A threonine in a surface loop of bacterial heme oxygenase, the target, marks this site: side chains from the first and third helices of a 70-residue minibinder converge on it. The neighbouring target helices offer both nonpolar and charged side chains.

Target sequence: MSLKELTMKQHHNAERQKFAGVLMSGKISEDTYVKYLMNQHHCYSALENLKEFKLPDKRLKRSKKIQKDIDELLDILQGKFKDYQLTDILTDSTLDYGKYVRENINTQEDFMAHVYVRYLGDLRGGQMISKKVPGSGKYYEFESPNELATSIYSQLNDDMTEEAKKVFNYATRLFIEMSKNYV

Starting binder: MSKEETKRIIERLVPRLKELFIEKARNPGNERIQREIRAITRRIYILARRAGLDPFAYIERLMLFKRANA

The two are predicted to dock like this:
């Protein structure tokens, strides 16, 4: 069984959350979307700050691209940004994920489970979302997406299943939290 | 301004922000306290971003402190 098949239930559980539909709706507000991006930025930054582990290709890096989208949206939201309580924007799942990444990723294999769920997920699923969200959608822009996907697949194995399930659970928690806080 | 100088400025703001979280817990509806928290965290965000640092690494540390003392 492939890693995809072994994690299919957890992937489906994340995709069926209300907030996944909000992202695809074409109607997500700049305010809600930028707060989602701030959570995603933190998750990707935590992974990209792990100096011991390597992405298959540096073109996969997301944190700078997400920051560009955040900056663009904050320029649009200038008056509302002054009212943001930045210490309330990261959800419990995002805080827990950042801590988990710093303390519990000890091998390249564990790191690649996170690459599978997050980077490949955005690489494959983000093309549709990018058409629906406010701003330039730089977060979902990948140079040579098929080449990048191949670079990820070539480093996956079934031993990553339990770690990948944990990452999907963090993603599901974020979607639930976003639905409660911003719907 | 260098990354190291920016880090030192941010680190000097952190104790004030921790104090404000304690004050907020004692006075949760106080608008002055909330405005000060917003202003300081926005300054940390802007400083970190301009220096190429992750603004949410500092904010995460503060949020974990807030959660532990809630």
């Amino acid at each position: 069984m492939s890693l995809k098949e072994l994690t299919m239930k957890q992937h489906h559980n994340a995709e069926r959350q209300k907030f996944a539909g909000v992202l695809m709706s074409g109607k997500i507000s700049e305010d809600t979307y930028v707060k989602y991006l701030m959570n995603q930025h933190h998750c990707y930054s935590a992974l990209e700050n792990l100096k011991e582990f390597k992405l298959p290709d540096k073109r996969l890096k997301r944190s700078k691209k997400i920051q560009k989208d955040i900056d663009e949206l904050l320029d649009i939201l200038q008056g509302k940004f002054k009212d943001y309580q930045l210490t309330d924007i990261l959800t419990d799942s995002t805080l827990d994920y950042g801590k988990y990444v710093r303390e519990n990723i000890n091998t390249q294999e564990d790191f690649m489970a996170h690459v599978y769920v997050r980077y490949l997920g955005d690489l494959r699923g983000g093309q549709m979302i990018s058409k629906k969200v406010p701003g330039s959608g730089k977060y979902y822009e990948f140079e040579s997406p098929n080449e990048l996907a191949t670079s990820i697949y070539s480093q996956l194995n079934d031993d990553m299943t339990e770690e990948a399930k944990k990452v999907f659970n963090y993603a599901t928690r974020l979607f639930i939290e976003m639905s409660k806080n911003y719907v | 301004m260098s990354k190291e100088e920016t880090k030192r400025i941010i680190e000097r703001l952190v104790p004030r922000l921790k104090e404000l979280f304690i004050e907020k817990a004692r006075n949760p509806g106080n608008e002055r306290i909330q405005r000060e928290i917003r202003a300081i965290t926005r300054r940390i965000y802007i400083l970190a971003r301009r220096a190429g640092l992750d603004p949410f690494a500092y904010i995460e540390r503060l949020m974990l402190f807030k959660r532990a003392n809630a």

All structures and outcomes here are a model's predictions, plausible but never measured. Each mutant carries one edit to the reference, the best binder so far, which at first is the starting design.

The first edit is tyrosine 45 to arginine, in the binder's second helix. The tyrosine hydrogen-bonds to target Gln67 and rests against Leu74, Phe81 and Leu86. The model reports severely impaired binding. It cannot place the mutant with confidence, so there are no new contacts to read, but a charged group probably suits this nonpolar patch poorly.

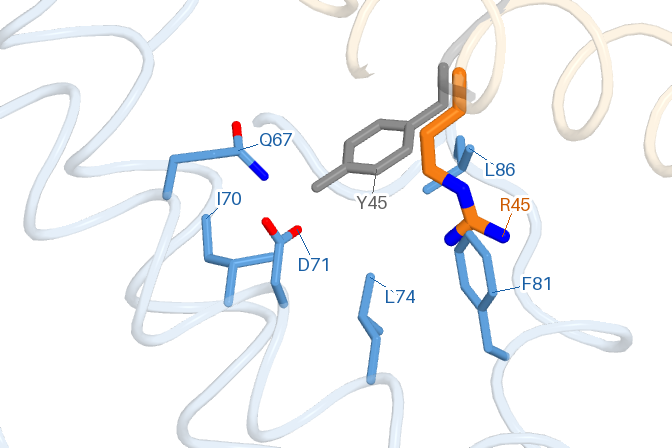
Tyrosine 45 to arginine, laid onto the reference pose, with the old side chain gray, the new one orange, and target residues including Gln67, Leu74, Phe81 and Leu86 blue. Only one of the repeated predictions is pictured each time, with dashes for its possible hydrogen bonds; the description keeps to bonds found in a majority of the models.

Consider phenylalanine 56 to isoleucine, in the third helix, where the ring lies against target Met38, His42 and Leu90. Predicted affinity is sharply lowered. No reliable pose emerges. This binder may depend on the ring's contacts, though the cause is uncertain.

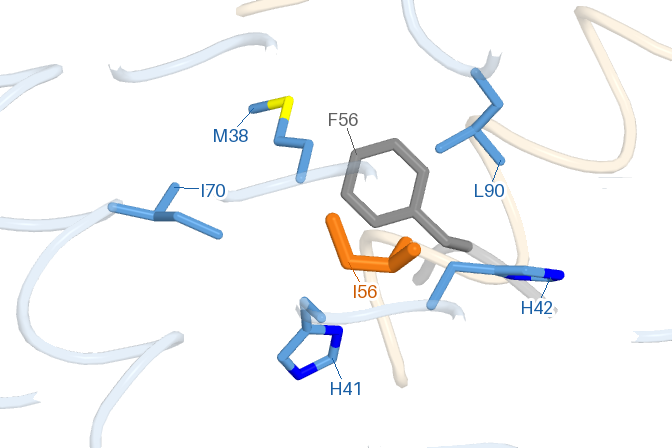
Phenylalanine 56 to isoleucine, beside target Met38, His42 and Leu90.

Further along that helix, leucine 64 to lysine replaces a side chain touching target Leu95. The computed binding call is a large loss. Lys64 still reaches Leu95, but binder Glu60 loses its hydrogen bond to target His42, and binder Ile59 leaves target Thr87. A positive charge near the target's Lys99 and Arg102 is a plausible cause.

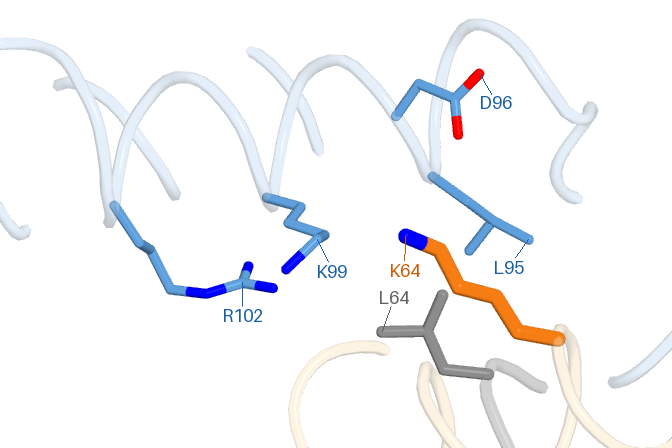
Leucine 64 to lysine, with target Leu95, Lys99 and Arg102.

Threonine 41 to serine removes a methyl group from a second-helix residue that contacts target Leu86. Modelled affinity increases, and this mutant becomes the reference. Ser41 keeps the Leu86 contact, and binder Arg67 now leans on target Asp92. Binder Ile59 parts from target Leu86 and Thr87, as does binder Glu60 from target Leu95. These shifts do not clearly explain the gain; removing a branch near the backbone may let the helix settle more comfortably.

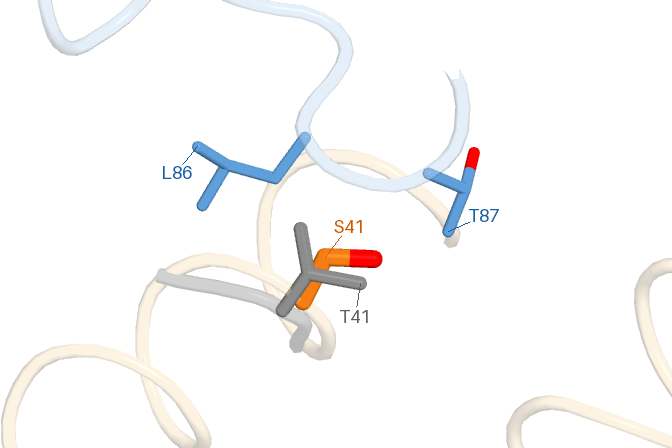
Threonine 41 to serine, facing target Leu86 and Thr87.

Serine 41 to arginine puts a long, charged side chain at the same contact with target Leu86. Introducing it is expected to lower binding greatly, so Ser41 stays. The model finds no dependable placement, perhaps because arginine's bulk and charge are hard to accommodate against the loop.

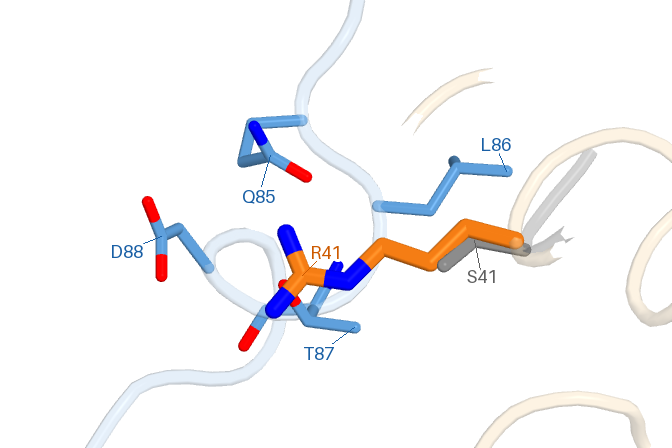
Serine 41 to arginine, laid onto the reference pose by target Gln85, Leu86, Thr87 and Asp88.

Lysine 66 to arginine alters a third-helix residue that hydrogen-bonds to the backbone of target Thr87 and forms a salt bridge with Asp88. Model output shows essentially unaltered binding, and the edit is not kept. Arg66 preserves both interactions and adds another hydrogen bond to Thr87. Either long, positive side chain seems able to do this job.

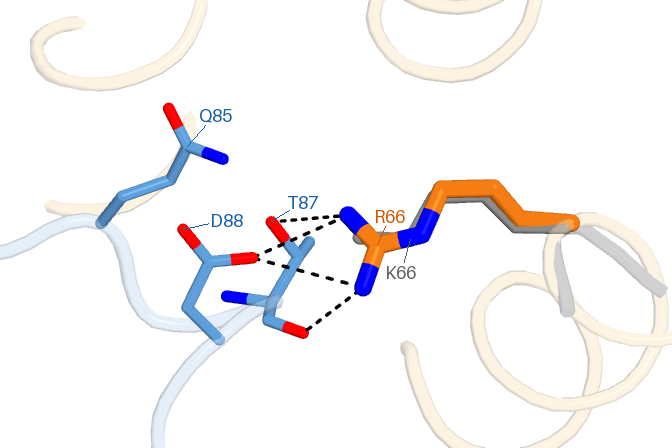
Lysine 66 to arginine, near target Gln85, Thr87 and Asp88.

Take serine 41 to glutamine, again at the contact with target Leu86. Predicted affinity is neither appreciably raised nor lowered, and the reference keeps serine. Gln41 touches target Leu86 and Thr87, hydrogen-bonding to Thr87 and to the Leu86 backbone. Size alone therefore seems not to govern this position: serine and glutamine are both neutral, and both lack threonine's branch beside the backbone.

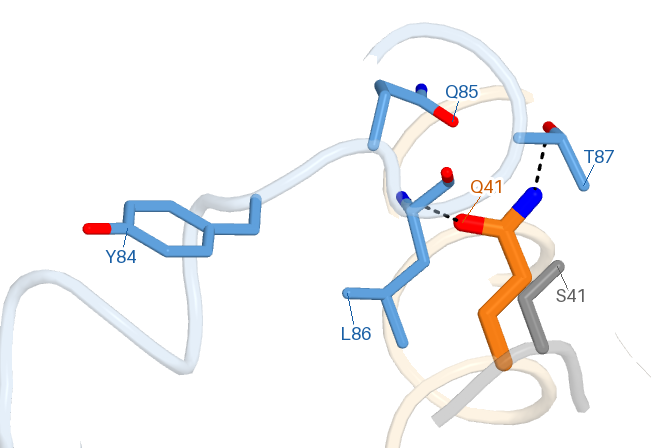
Serine 41 to glutamine, with target Tyr84, Gln85, Leu86 and Thr87.

Phenylalanine 56 to leucine removes a ring that, in the current reference, contacts target Met38, His42, Leu86, Ile89 and Leu90. The predicted binding call is a large gain, and the reference now carries Leu56 along with Ser41. The leucine sits against target Met38 and His41. Binder Asp54 trades its contact with target His41 for a hydrogen bond to Ser45, while binder Ile59 and Glu60 regain target Leu86 and Leu95, respectively. The smaller side chain touches less but may let its neighbours seat better.

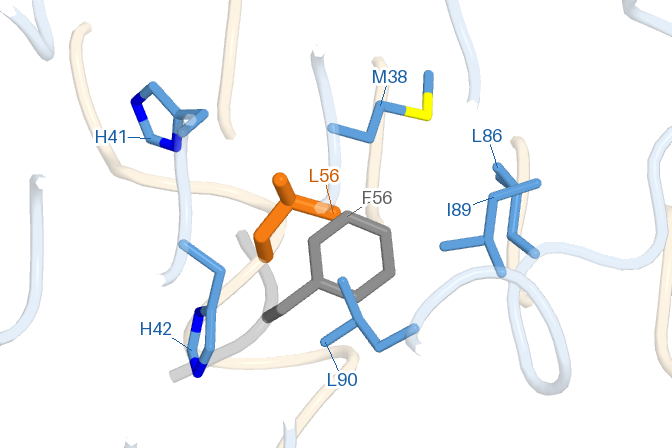
Phenylalanine 56 to leucine, among target Met38, His41, His42 and Leu90.

Methionine 63 to glutamine changes a third-helix residue nestled against target Thr87, Asp88, Leu90 and Leu95. Computed affinity roughly matches the reference, which stands. Gln63 keeps those contacts and hydrogen-bonds to the target backbone at Thr87, Ile89 and Leu90. The new bonds may only repay the cost of taking an amide out of water.

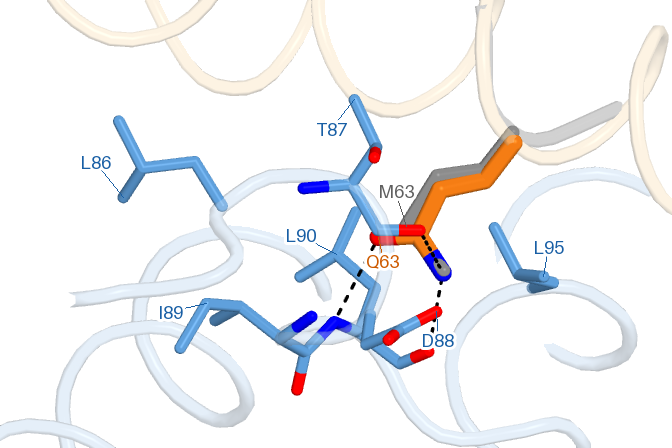
Methionine 63 to glutamine, with target Thr87, Asp88, Ile89, Leu90 and Leu95.

Leucine 64 to phenylalanine enlarges a side chain that now touches target Leu95 and Lys99. The edit is expected to leave binding about where it is, and is not carried forward. Phe64 meets the same partners. Set beside the lysine result, this suggests that nonpolar character matters more here than exact shape.

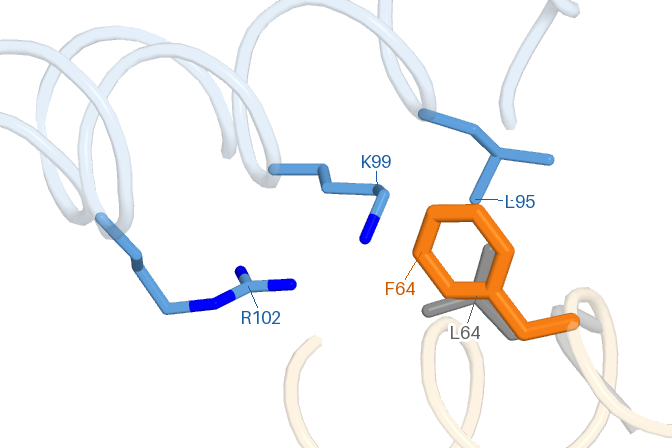
Leucine 64 to phenylalanine, beside target Leu95, Lys99 and Arg102.

Leucine 62 to methionine affects a third-helix position with no persistent target contact. The model returns much the same binding, and Leu62 stays. Methionine finds no lasting partner either, which probably explains the indifference.

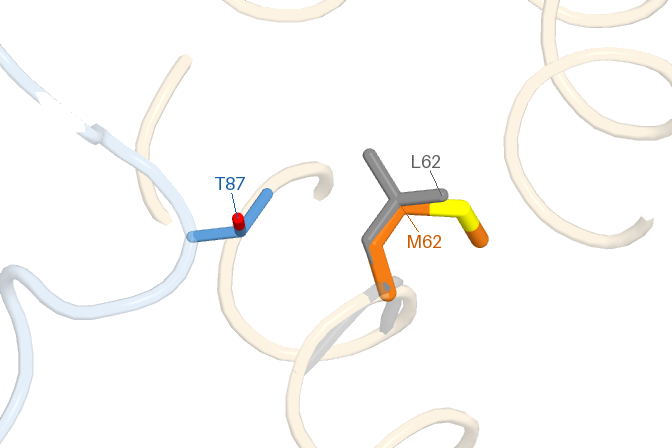
Leucine 62 to methionine, shown with target Thr87.

Consider lysine 66 to histidine, at the binder's link to the target's Thr87 backbone and Asp88 carboxylate. Relative to the reference, predicted affinity is lowered. His66 holds neither interaction, and binder Ile59 and Leu64 slip away from target Leu86 and Leu95, among other shifts. Shorter and mostly uncharged, histidine likely lacks both the reach and the attraction of lysine or arginine.

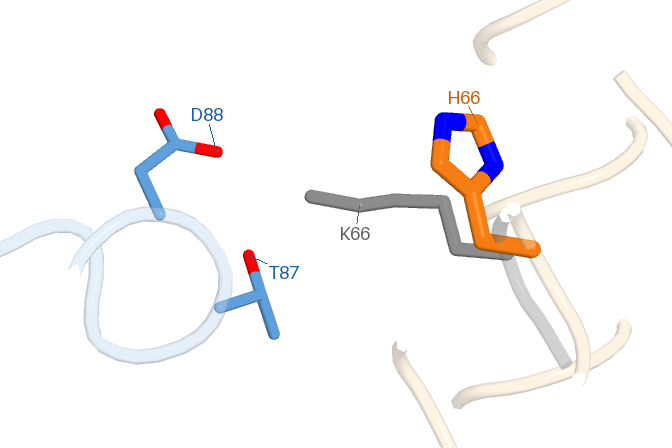
Lysine 66 to histidine, opposite target Thr87 and Asp88.

Methionine 63 to histidine puts a ring where the flexible chain meets target Thr87, Asp88, Leu90 and Leu95. The modelled binding call is a loss. His63 hydrogen-bonds to the backbone of Thr87 and Leu90 but no longer fits snugly against Leu90, and binder Leu64 and Arg67 lose touch with target Lys99 and Leu95. A rigid ring may follow this surface less well than methionine or glutamine does.

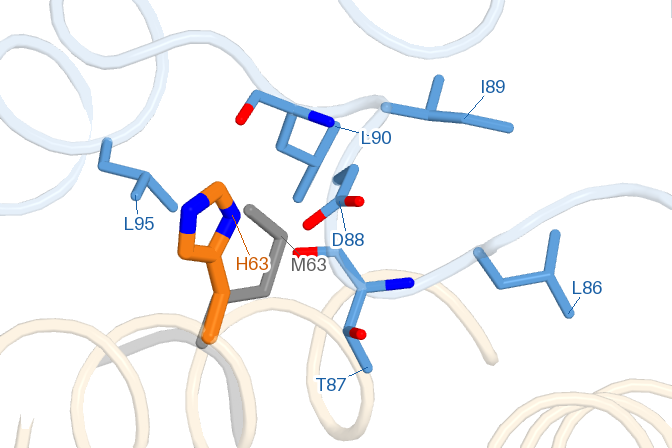
Methionine 63 to histidine, among target Thr87, Asp88, Leu90 and Leu95.

Lysine 66 to arginine returns, now on the reference containing Leu56, where the lysine still engages the target's Thr87 backbone and Asp88. Predicted affinity is about level with the reference, so lysine remains. Arginine reproduces the hydrogen bond and the salt bridge, consistent with charge and reach being what counts.

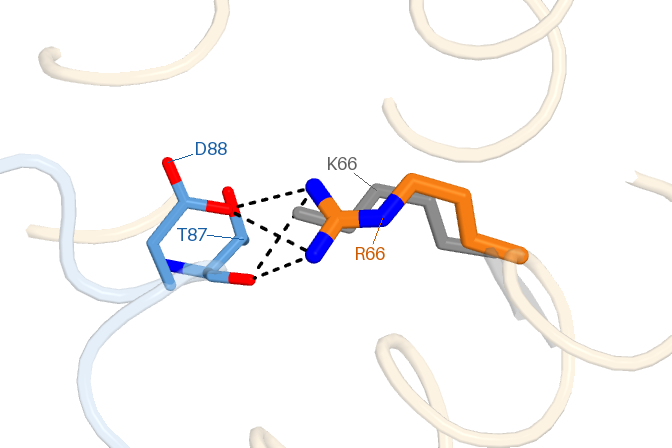
Lysine 66 to arginine, with target Thr87 and Asp88.

Isoleucine 37 to leucine reshapes a second-helix residue that only grazes target Gln85 and Thr87. Introducing it is predicted to leave binding intact, and the reference is unchanged. Leu37 merely brushes Gln85, so the position is probably too peripheral for this swap to matter.

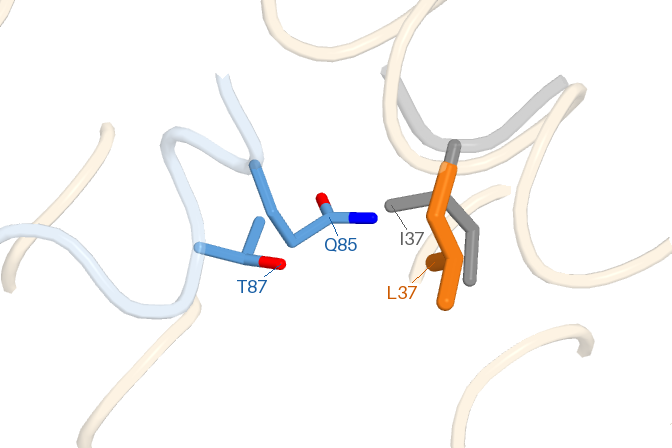
Isoleucine 37 to leucine, near target Gln85 and Thr87.

Leucine 56 to isoleucine moves the branch in the side chain touching target Met38 and His41. The model shows little change in binding, and leucine is retained. Ile56 keeps both partners and also reaches target His42 and Leu90. Isoleucine fares very badly here in the starting design, yet the two isoleucine mutants differ only in having threonine or serine at binder position 41. The positions appear coupled, possibly through the way the helices sit around target Leu86.

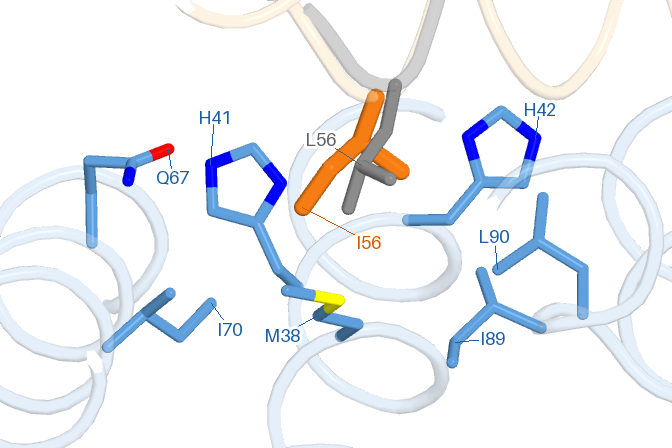
Leucine 56 to isoleucine, among target Met38, His41, His42 and Leu90.

The best design overall combines threonine 41 to serine with phenylalanine 56 to leucine. It is predicted to bind far better than the start, and its interface is modelled with confidence.

Final binder: MSKEETKRIIERLVPRLKELFIEKARNPGNERIQREIRAISRRIYILARRAGLDPLAYIERLMLFKRANA

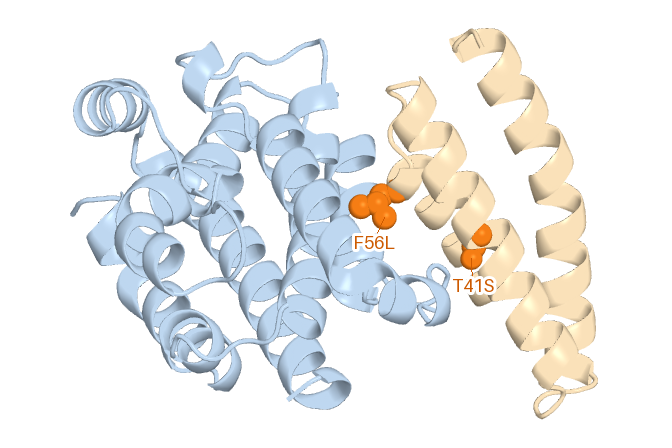
The whole final complex, with the target pale blue, the binder pale orange, and the binder's edited Ser41 and Leu56 side chains as orange spheres.

The predictions favor a binder whose second and third helices cover the target loop around Leu86 and Thr87 and the adjoining helices. On the binder, they favor a neutral residue unbranched near the backbone at 41, serine or glutamine. With Ser41 present, leucine or isoleucine is preferred to phenylalanine at 56, against target Met38 and His41. Binder Tyr45 is worth keeping on the patch formed by target Leu74, Phe81 and Leu86. Binder position 63 suits flexible methionine or glutamine, 64 a nonpolar leucine or phenylalanine, and 66 a lysine or arginine that reaches target Asp88.

Salt bridges from binder Arg49 to target Asp71, binder Glu60 to target Arg102, and binder Arg67 to target Asp92 and Asp96 also feature in the modelled interface, though no edit tests them. Conservative swaps at binder positions 37 and 62 make little difference, and extra hydrogen bonds alone do not ensure a gain. The predictions argue against arginine at 41 or 45, lysine at 64, histidine at 63 or 66, and pairing Ile56 with Thr41.